Side-chain swaps in a minibinder against a bacterial methylated-DNA–protein-cysteine methyltransferase

A phenylalanine on a strand near the amino terminus marks the site examined here, with a tyrosine, proline-containing loops and a largely polar helix face nearby. The target is a bacterial methylated-DNA–protein-cysteine methyltransferase, a DNA repair protein.

Target sequence: MNHFVYAMPQGRLTIVASETALTNIYFGVKELDMPFAPSKITNDAATQLQEYFAKKRTSFDLPIQLKGTPFQLEVWNALRDIPYGQTRTYAQIAETAGRPNAFRAVGSANNRNPLPIVVPCHRVVGSDGDLVGYAYGLKLKRFLLELEGVDVDGLKRR

The starting design is an 81-residue minibinder that meets this site mainly through its first two helices.

Starting sequence: SKLKKYGGYEVSDEYIKLNADLAKENLRFALEEKKKGNEKQAFYYFKNSLISVRFLSKVLKDDRKKFFKILKELLEIIKEN

In silico complex, binder last:
């Protein structure tokens, strides 16, 4: 396990990897009880993230490992199917995860996503187009959606 | 931070500065690890510095003066170490 700090348009981010897979992304500088050093996997992730922020990449080709409860894994895997520049509602994700009445539980799982951006929790919105519930701040969620070409204000007019 | 167009990219001045700072910081780490004989770790720091330099070369393609200033700073780090 290693972690290292990289650049994004909003500041710094911390990327965490095992020897085989990307495990976490944190916004900001995060001090963790593991070696603070870059690796091939964290450097590869940083490269693809830079391409994404530059609008030159719309999907990621990175080895990832998600750890969580069975329900969290169902939600996070459902997030991975949301195409670049599209959104889904919390209710739609709940249905895909096999729990169509679990709206609040989907929100909790979405907020606990260990790999934001790569697993696109920012692409989940309220049924009225509200950006509610982003663990990393609504300003960042709006930035990511607008970077992908989503008319965020237009979601509310629906 | 306001986004501006640099070489067909929409990035802030702060993002460019952060990449320049990280390129220099990682180069210093690479040189330090090389002095310690830690060649594998030195290589990963150097590759990380190159991630930032390659990004800057693309976004500053139409501002060569600013890009060459950053390269000169990197060369000064090499001379110091």
């Amino acid at each position: 396990m290693n972690h290292f700090v990289y650049a994004m348009p909003q500041g710094r981010l911390t990327i965490v990897a095992s020897e085989t897979a990307l495990t976490n992304i944190y916004f900001g500088v995060k001090e963790l009880d593991m070696p603070f050093a870059p690796s091939k996997i964290t450097n590869d992730a940083a490269t693809q993230l830079q391409e994404y922020f530059a609008k030159k990449r719309t999907s990621f080709d990175l080895p990832i490992q998600l750890k969580g409860t069975p329900f969290q894994l169902e939600v996070w895997n459902a997030l991975r199917d949301i195409p670049y520049g599209q959104t889904r509602t919390y209710a739609q994700i709940a249905e895909t995860a096999g729990r169509p009445n679990a709206f609040r539980a989907v929100g909790s799982a979405n907020n606990r996503n260990p790999l934001p951006i790569v697993v696109p929790c920012h692409r989940v919105v309220g049924s009225d187009g509200d950006l509610v519930g982003y663990a990393y701040g609504l300003k960042l969620k709006r930035f990511l959606l607008e970077l992908e070409g989503v008319d965020v204000d237009g979601l509310k007019r629906r | 931070s306001k986004l501006k167009k640099y070489g067909g990219y929409e990035v802030s001045d702060e993002y460019i500065k952060l990449n320049a700072d990280l390129a220099k910081e990682n180069l210093r780490f690479a040189l330090e690890e090389k002095k310690k004989g830690n060649e594998k770790q030195a290589f990963y720091y150097f590759k990380n510095s190159l991630i930032s330099v390659r990004f800057l070369s693309k976004v500053l393609k139409d501002d060569r003066k600013k890009f060459f200033k950053i390269l000169k700073e990197l060369l000064e780090i090499i001379k110091e170490n």

All complexes are modeled, and the binding outcomes drawn from them are predictions rather than measurements. Each step makes one swap in the current lead, the best design up to that point.

Step 1. Asn26Tyr places an aromatic ring in the binder's first helix, where asparagine rests against target Phe4. Predicted affinity for the target worsens. The variant has no reliable bound pose, which suggests that the space beside Phe4 does not accommodate so large a side chain.

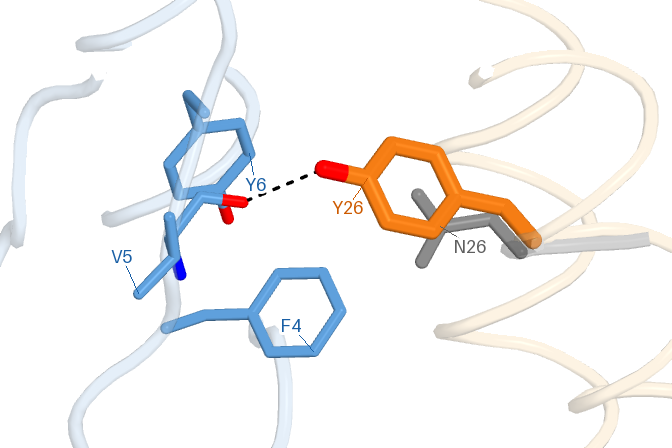
Asn26Tyr is shown with the old side chain in gray, the new one in orange, and target Phe4, Val5 and Tyr6 in blue. Each close-up shows one of several predicted models, with close polar atoms joined by dashes; the discussion ignores those that don't recur across predictions.

Step 2. Leu18Phe enlarges a first-helix residue that lies against target Ala7, Gly11 and Arg12. Built into the current lead, the swap is predicted to loosen binding. No convincing complex emerges. Alanine and glycine offer a shallow surface close to the backbone, which probably fits leucine better than a rigid ring.

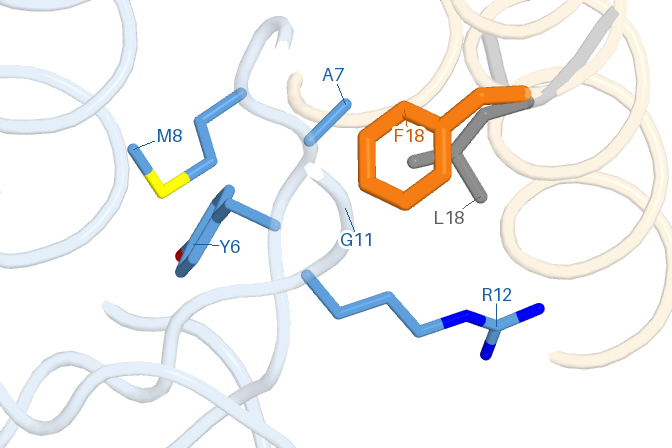
Leu18Phe is overlaid on the earlier pose, near target Ala7, Gly11 and Arg12.

Step 3. Gln41Val alters a second-helix glutamine that only grazes target Ala37 and Pro38. The change seems to hurt modeled binding, and the binder's placement becomes uncertain. Such light contact explains little, although valine both removes a polar amide and is less suited to a helix.

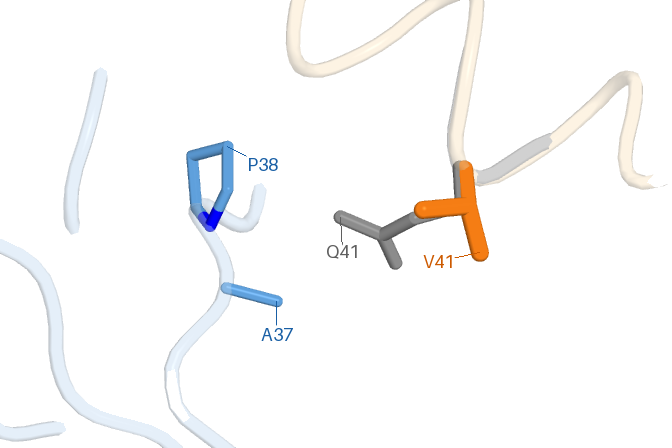
Gln41Val is overlaid on the earlier pose, beside target Ala37 and Pro38.

Step 4. Tyr15Ala removes a first-helix ring that covers target Ala7, Met8 and Pro9. Under this swap, computed affinity moves downward. The binder finds no well-defined position, plausibly because a methyl group cannot replace the broad face that tyrosine presents to the proline loop.

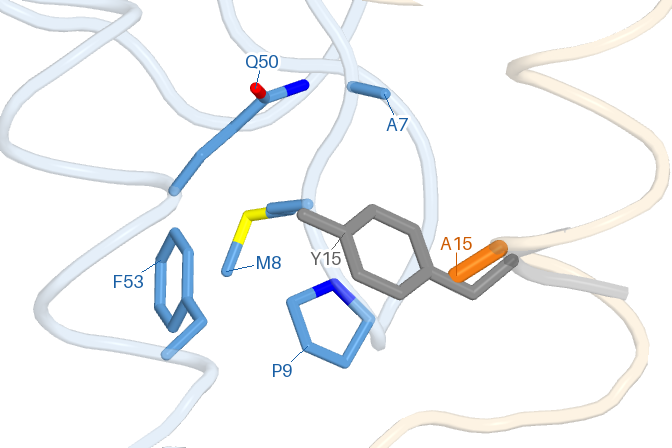
Tyr15Ala is overlaid on the earlier pose, with target Ala7, Met8 and Pro9.

Step 5. Asn26Met exchanges the binder asparagine next to target Phe4 for a flexible, nonpolar residue. The affinity prediction comes back lower, with no dependable pose. Tyrosine and methionine are both larger and more hydrophobic than asparagine, so this position may prefer a compact, polar group.

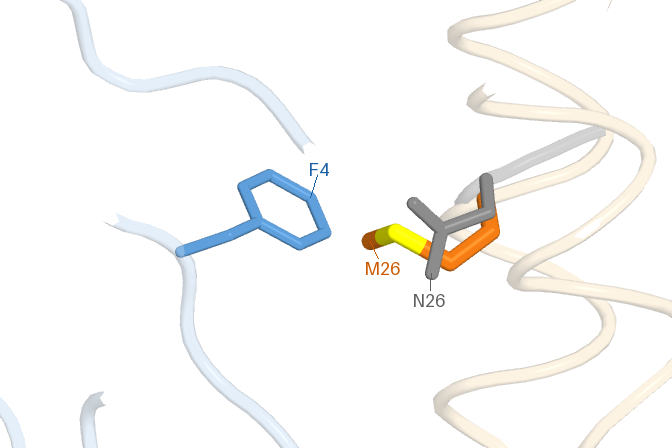
Asn26Met is shown beside target Phe4.

Step 6. Tyr15Thr puts a small hydroxyl-bearing residue in place of the binder ring over target Ala7, Met8 and Pro9. Carrying it, the binder is expected to bind worse than the current lead. Its contacts cannot be assigned with confidence. Together with the alanine result, this implies a need for the ring's reach and area.

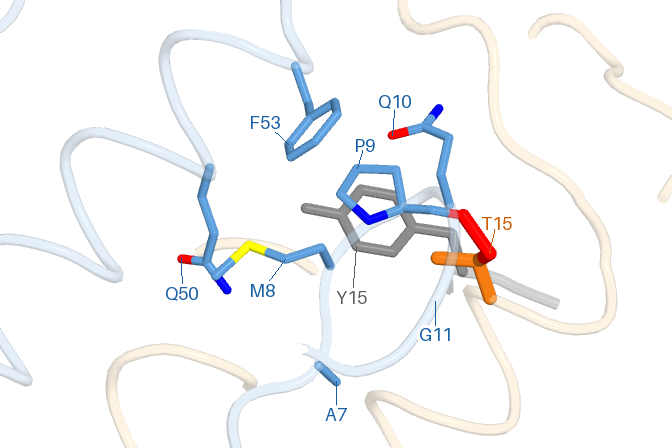
Tyr15Thr is shown with target Ala7 through Gly11, Gln50 and Phe53.

Step 7. Tyr45Trp widens a second-helix aromatic residue that touches both target Phe4 and Pro38. Predicted affinity declines. The model settles on no clear arrangement, perhaps because the fused rings of tryptophan fit poorly where a single ring spans strand and loop.

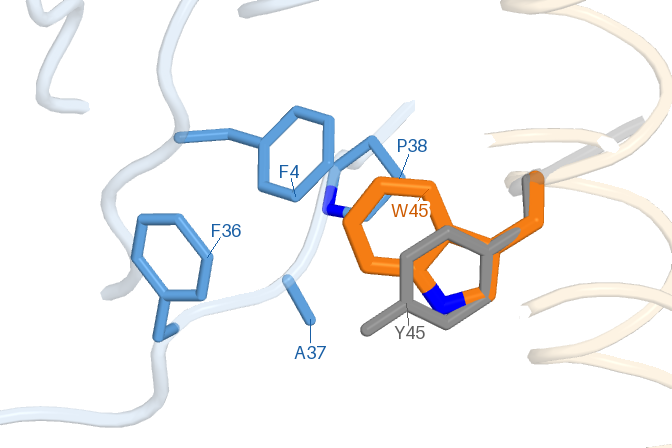
Tyr45Trp is overlaid on the earlier pose, near target Phe4, Phe36, Ala37 and Pro38.

Step 8. Leu18Pro replaces the binder leucine that meets target Ala7, Gly11 and Arg12. Introduced into the current lead, it weakens modeled binding and leaves the pose unresolved. Proline lacks the backbone NH needed for helical hydrogen bonding, and, like phenylalanine, it probably fails to reproduce the fit of leucine.

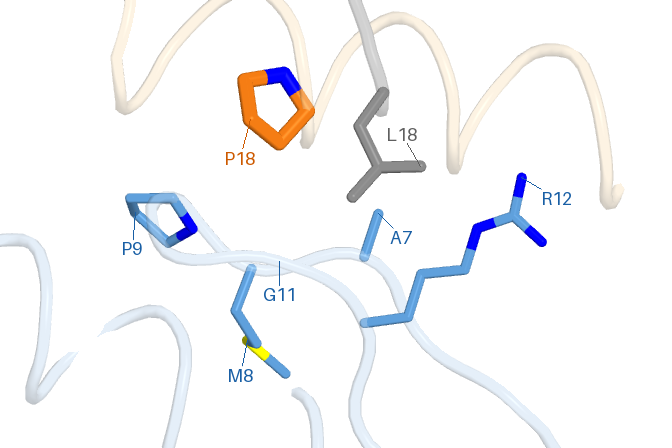
Leu18Pro is shown with target Ala7, Met8, Pro9, Gly11 and Arg12.

Step 9. Tyr44Arg changes a second-helix residue that lies along target Pro38, Ser39 and Lys40 and makes a backbone hydrogen bond to target Asn43. In the prediction, the change appears to hurt binding. No trustworthy pose results. A positive charge may be unwelcome near Lys40, and arginine may cover the proline less well.

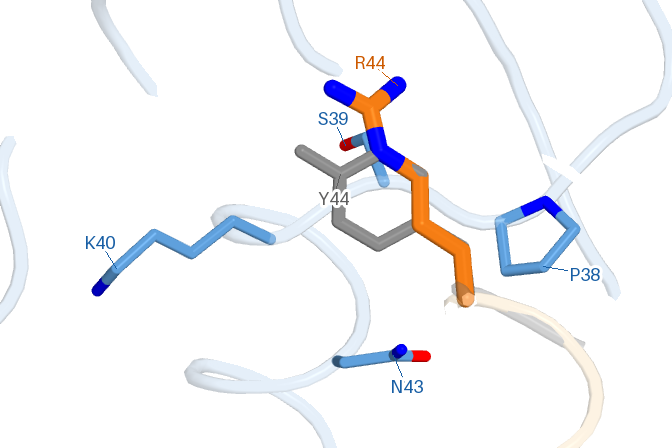
Tyr44Arg is overlaid on the earlier pose, with target Pro38, Ser39, Lys40 and Asn43.

Step 10. Ile51Leu shifts the branch point of a second-helix side chain that contacts target Asn43. With this swap, computed affinity moves upward, and the variant becomes the current lead. Leucine sits against Ala46, Thr47 and Gln50 of the target helix. Elsewhere, binder Asn19 loses its hydrogen bond to target Gln50, and binder Asn48 leaves target Phe4. The broader fit along the helix probably outweighs those losses.

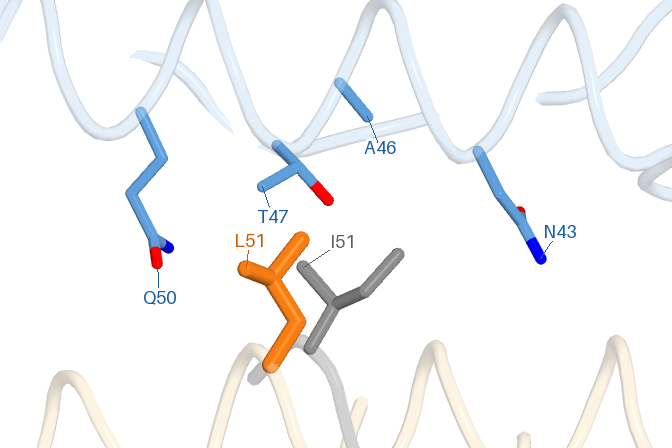
Ile51Leu is shown with target Asn43, Ala46, Thr47 and Gln50.

Step 11. Gly7Asn adds a side chain to a binder loop position with no persistent target contact. The affinity prediction falls sharply, and the complex is no longer well defined. Direct contacts do not explain this, though the loop may need the small size or backbone freedom of glycine.

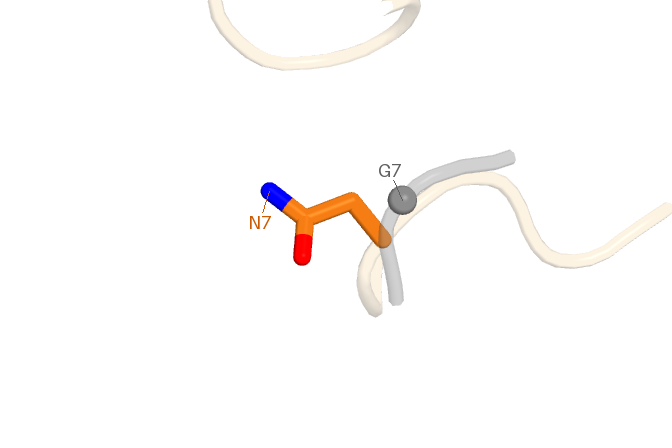
Gly7Asn is overlaid on the earlier pose, with no target residue close enough to draw.

Step 12. Tyr44Leu substitutes an aliphatic side chain for the binder ring along target Pro38, Ser39 and Lys40. Carrying it, the binder is predicted to bind better than the current lead, so the swap is kept alongside Ile51Leu. Leucine retains Pro38, Ser39 and the backbone hydrogen bond to target Asn43, but not Lys40, while binder Glu25 gains a salt bridge to target Arg12. Given the arginine result, a compact nonpolar group seems to suit this loop.

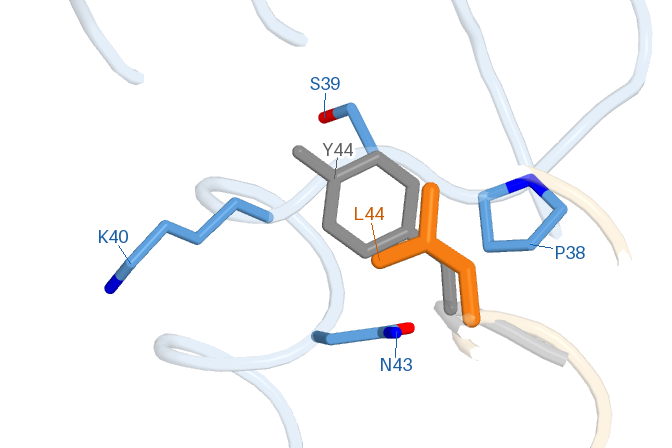
Tyr44Leu is shown with target Pro38, Ser39, Lys40 and Asn43.

Step 13. Lys58Tyr replaces a second-helix lysine that has no lasting contact with the target. Predicted affinity improves greatly, and this variant takes over as the current lead. The tyrosine makes no stable contact either. However, binder Arg54 forms a salt bridge with target Glu51, and binder Leu44 reaches target Lys40. The bridge from binder Glu25 to target Arg12 disappears, as does the contact of binder Phe29 with target Phe4. The benefit is probably indirect, perhaps through a change in how the second helix sits.

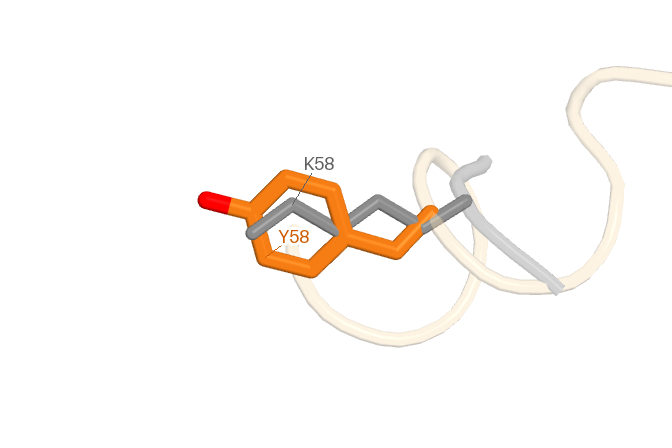
Lys58Tyr is shown with no target residue near enough to include.

Step 14. Tyr6Phe removes the hydroxyl from a residue in the binder's first strand that does not consistently touch the target. Placed in the current lead, it loosens predicted binding substantially. The phenylalanine contacts target Pro9, Gln50, Phe53 and Ala54, and binder Gly7 gains a backbone hydrogen bond to target Lys55, but binder Leu22 loses the target's own Tyr6. The new contacts may come at the cost of a better overall fit.

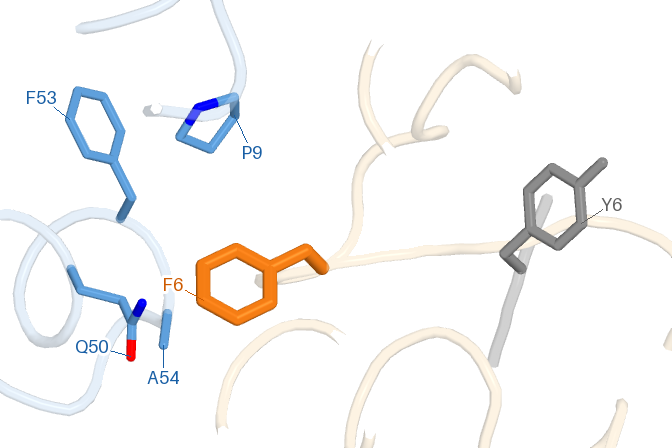
Tyr6Phe is shown with the old binder overlaid on the new pose, beside target Pro9, Gln50, Phe53 and Ala54.

Step 15. Leu22Glu introduces a charge where a first-helix leucine rests on target Tyr6 and Ala7. The change appears to hurt modeled binding badly. No credible pose remains, most likely because burying a carboxylate against this nonpolar patch strips away its water with little in return.

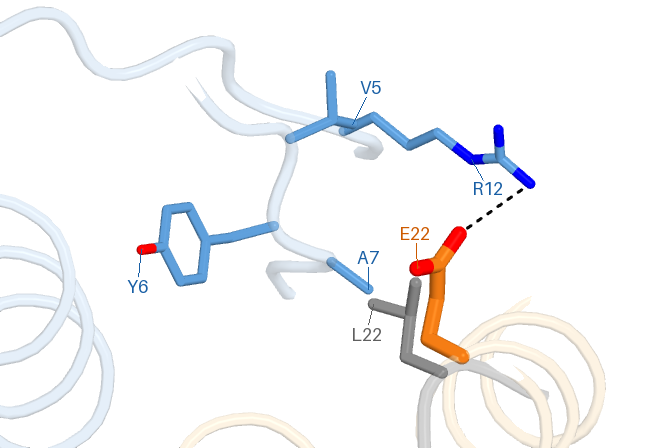
Leu22Glu is shown with target Val5, Tyr6, Ala7 and Arg12.

Step 16. Arg64Lys conserves the positive charge at a position in the binder's third helix that has no regular target contact. Under this swap, expected affinity moves downward. Lysine does not engage the target either, so the contacts leave the loss unexplained.

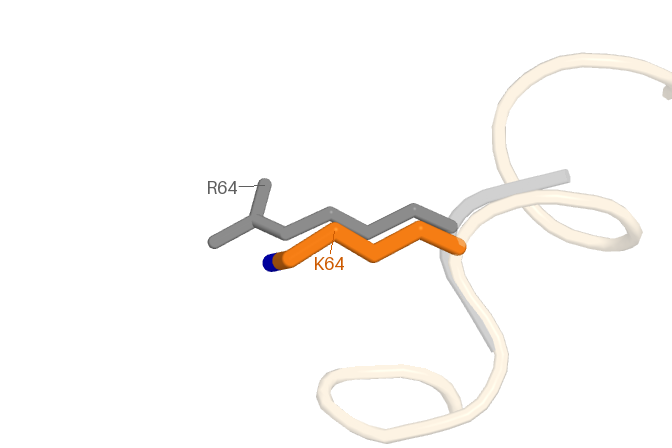
Arg64Lys is shown with no target residue within drawing range.

Step 17. Gln41Met replaces a binder glutamine that, in the current lead, hydrogen bonds to the backbone of target Pro38. The affinity prediction comes back much lower. Methionine only brushes target Ala37 and Pro38. Binder Asn48 regains target Phe4, but binder Leu18, Leu22 and Leu44 lose target Gly11, Tyr6 and Lys40, respectively. Neither methionine nor valine has a side-chain hydrogen bond donor, so the amide may help to position the wider interface.

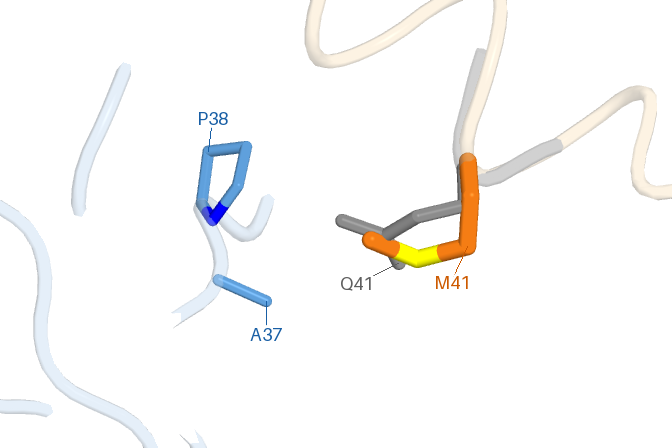
Gln41Met is shown beside target Ala37 and Pro38.

The best design overall is the one from step 13, which combines Tyr44Leu, Ile51Leu and Lys58Tyr. It is predicted to bind far better than the starting design, and its interface is modeled with confidence.

Final sequence: SKLKKYGGYEVSDEYIKLNADLAKENLRFALEEKKKGNEKQAFLYFKNSLLSVRFLSYVLKDDRKKFFKILKELLEIIKEN

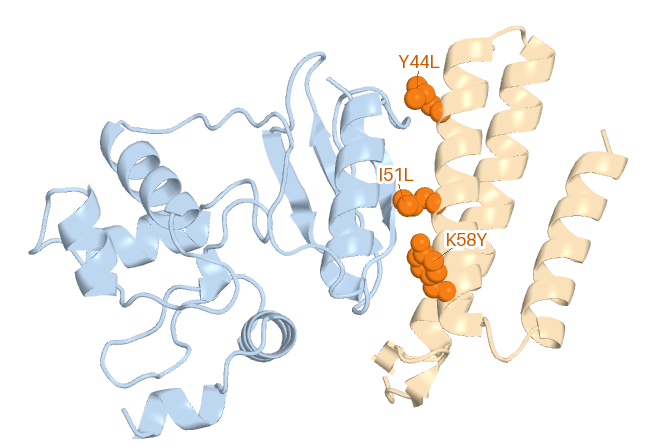
The whole final complex is shown with the target in pale blue, the binder in pale orange, and the side chains that differ from the start as orange spheres.

Against this target, the predictions favor closely fitted nonpolar contacts supported by a few polar links. On the binder's first helix, they favor an aromatic ring at position 15 over target Ala7 to Pro9, leucines at 18 and 22 around target Ala7, and a compact asparagine at 26 beside target Phe4.

On the second helix, they favor glutamine at 41 to hydrogen bond with the backbone of target Pro38, leucine at 44 along target Pro38 to Lys40, and tyrosine at 45 across target Phe4 and Pro38. Leucine at 51 fits target Ala46, Thr47 and Gln50. Binder Arg54 pairs with target Gln50 and Glu51, although no swap tests it directly, and tyrosine at binder position 58 is strongly favored without a stable contact of its own.

The predictions disfavor extra bulk at binder positions 18, 26 and 45, small residues at 15, proline at 18, glutamate at 22, arginine at 44 and nonpolar replacements at 41. They also favor keeping binder Tyr6, Gly7 and Arg64, even though these residues have no consistent contact with the target.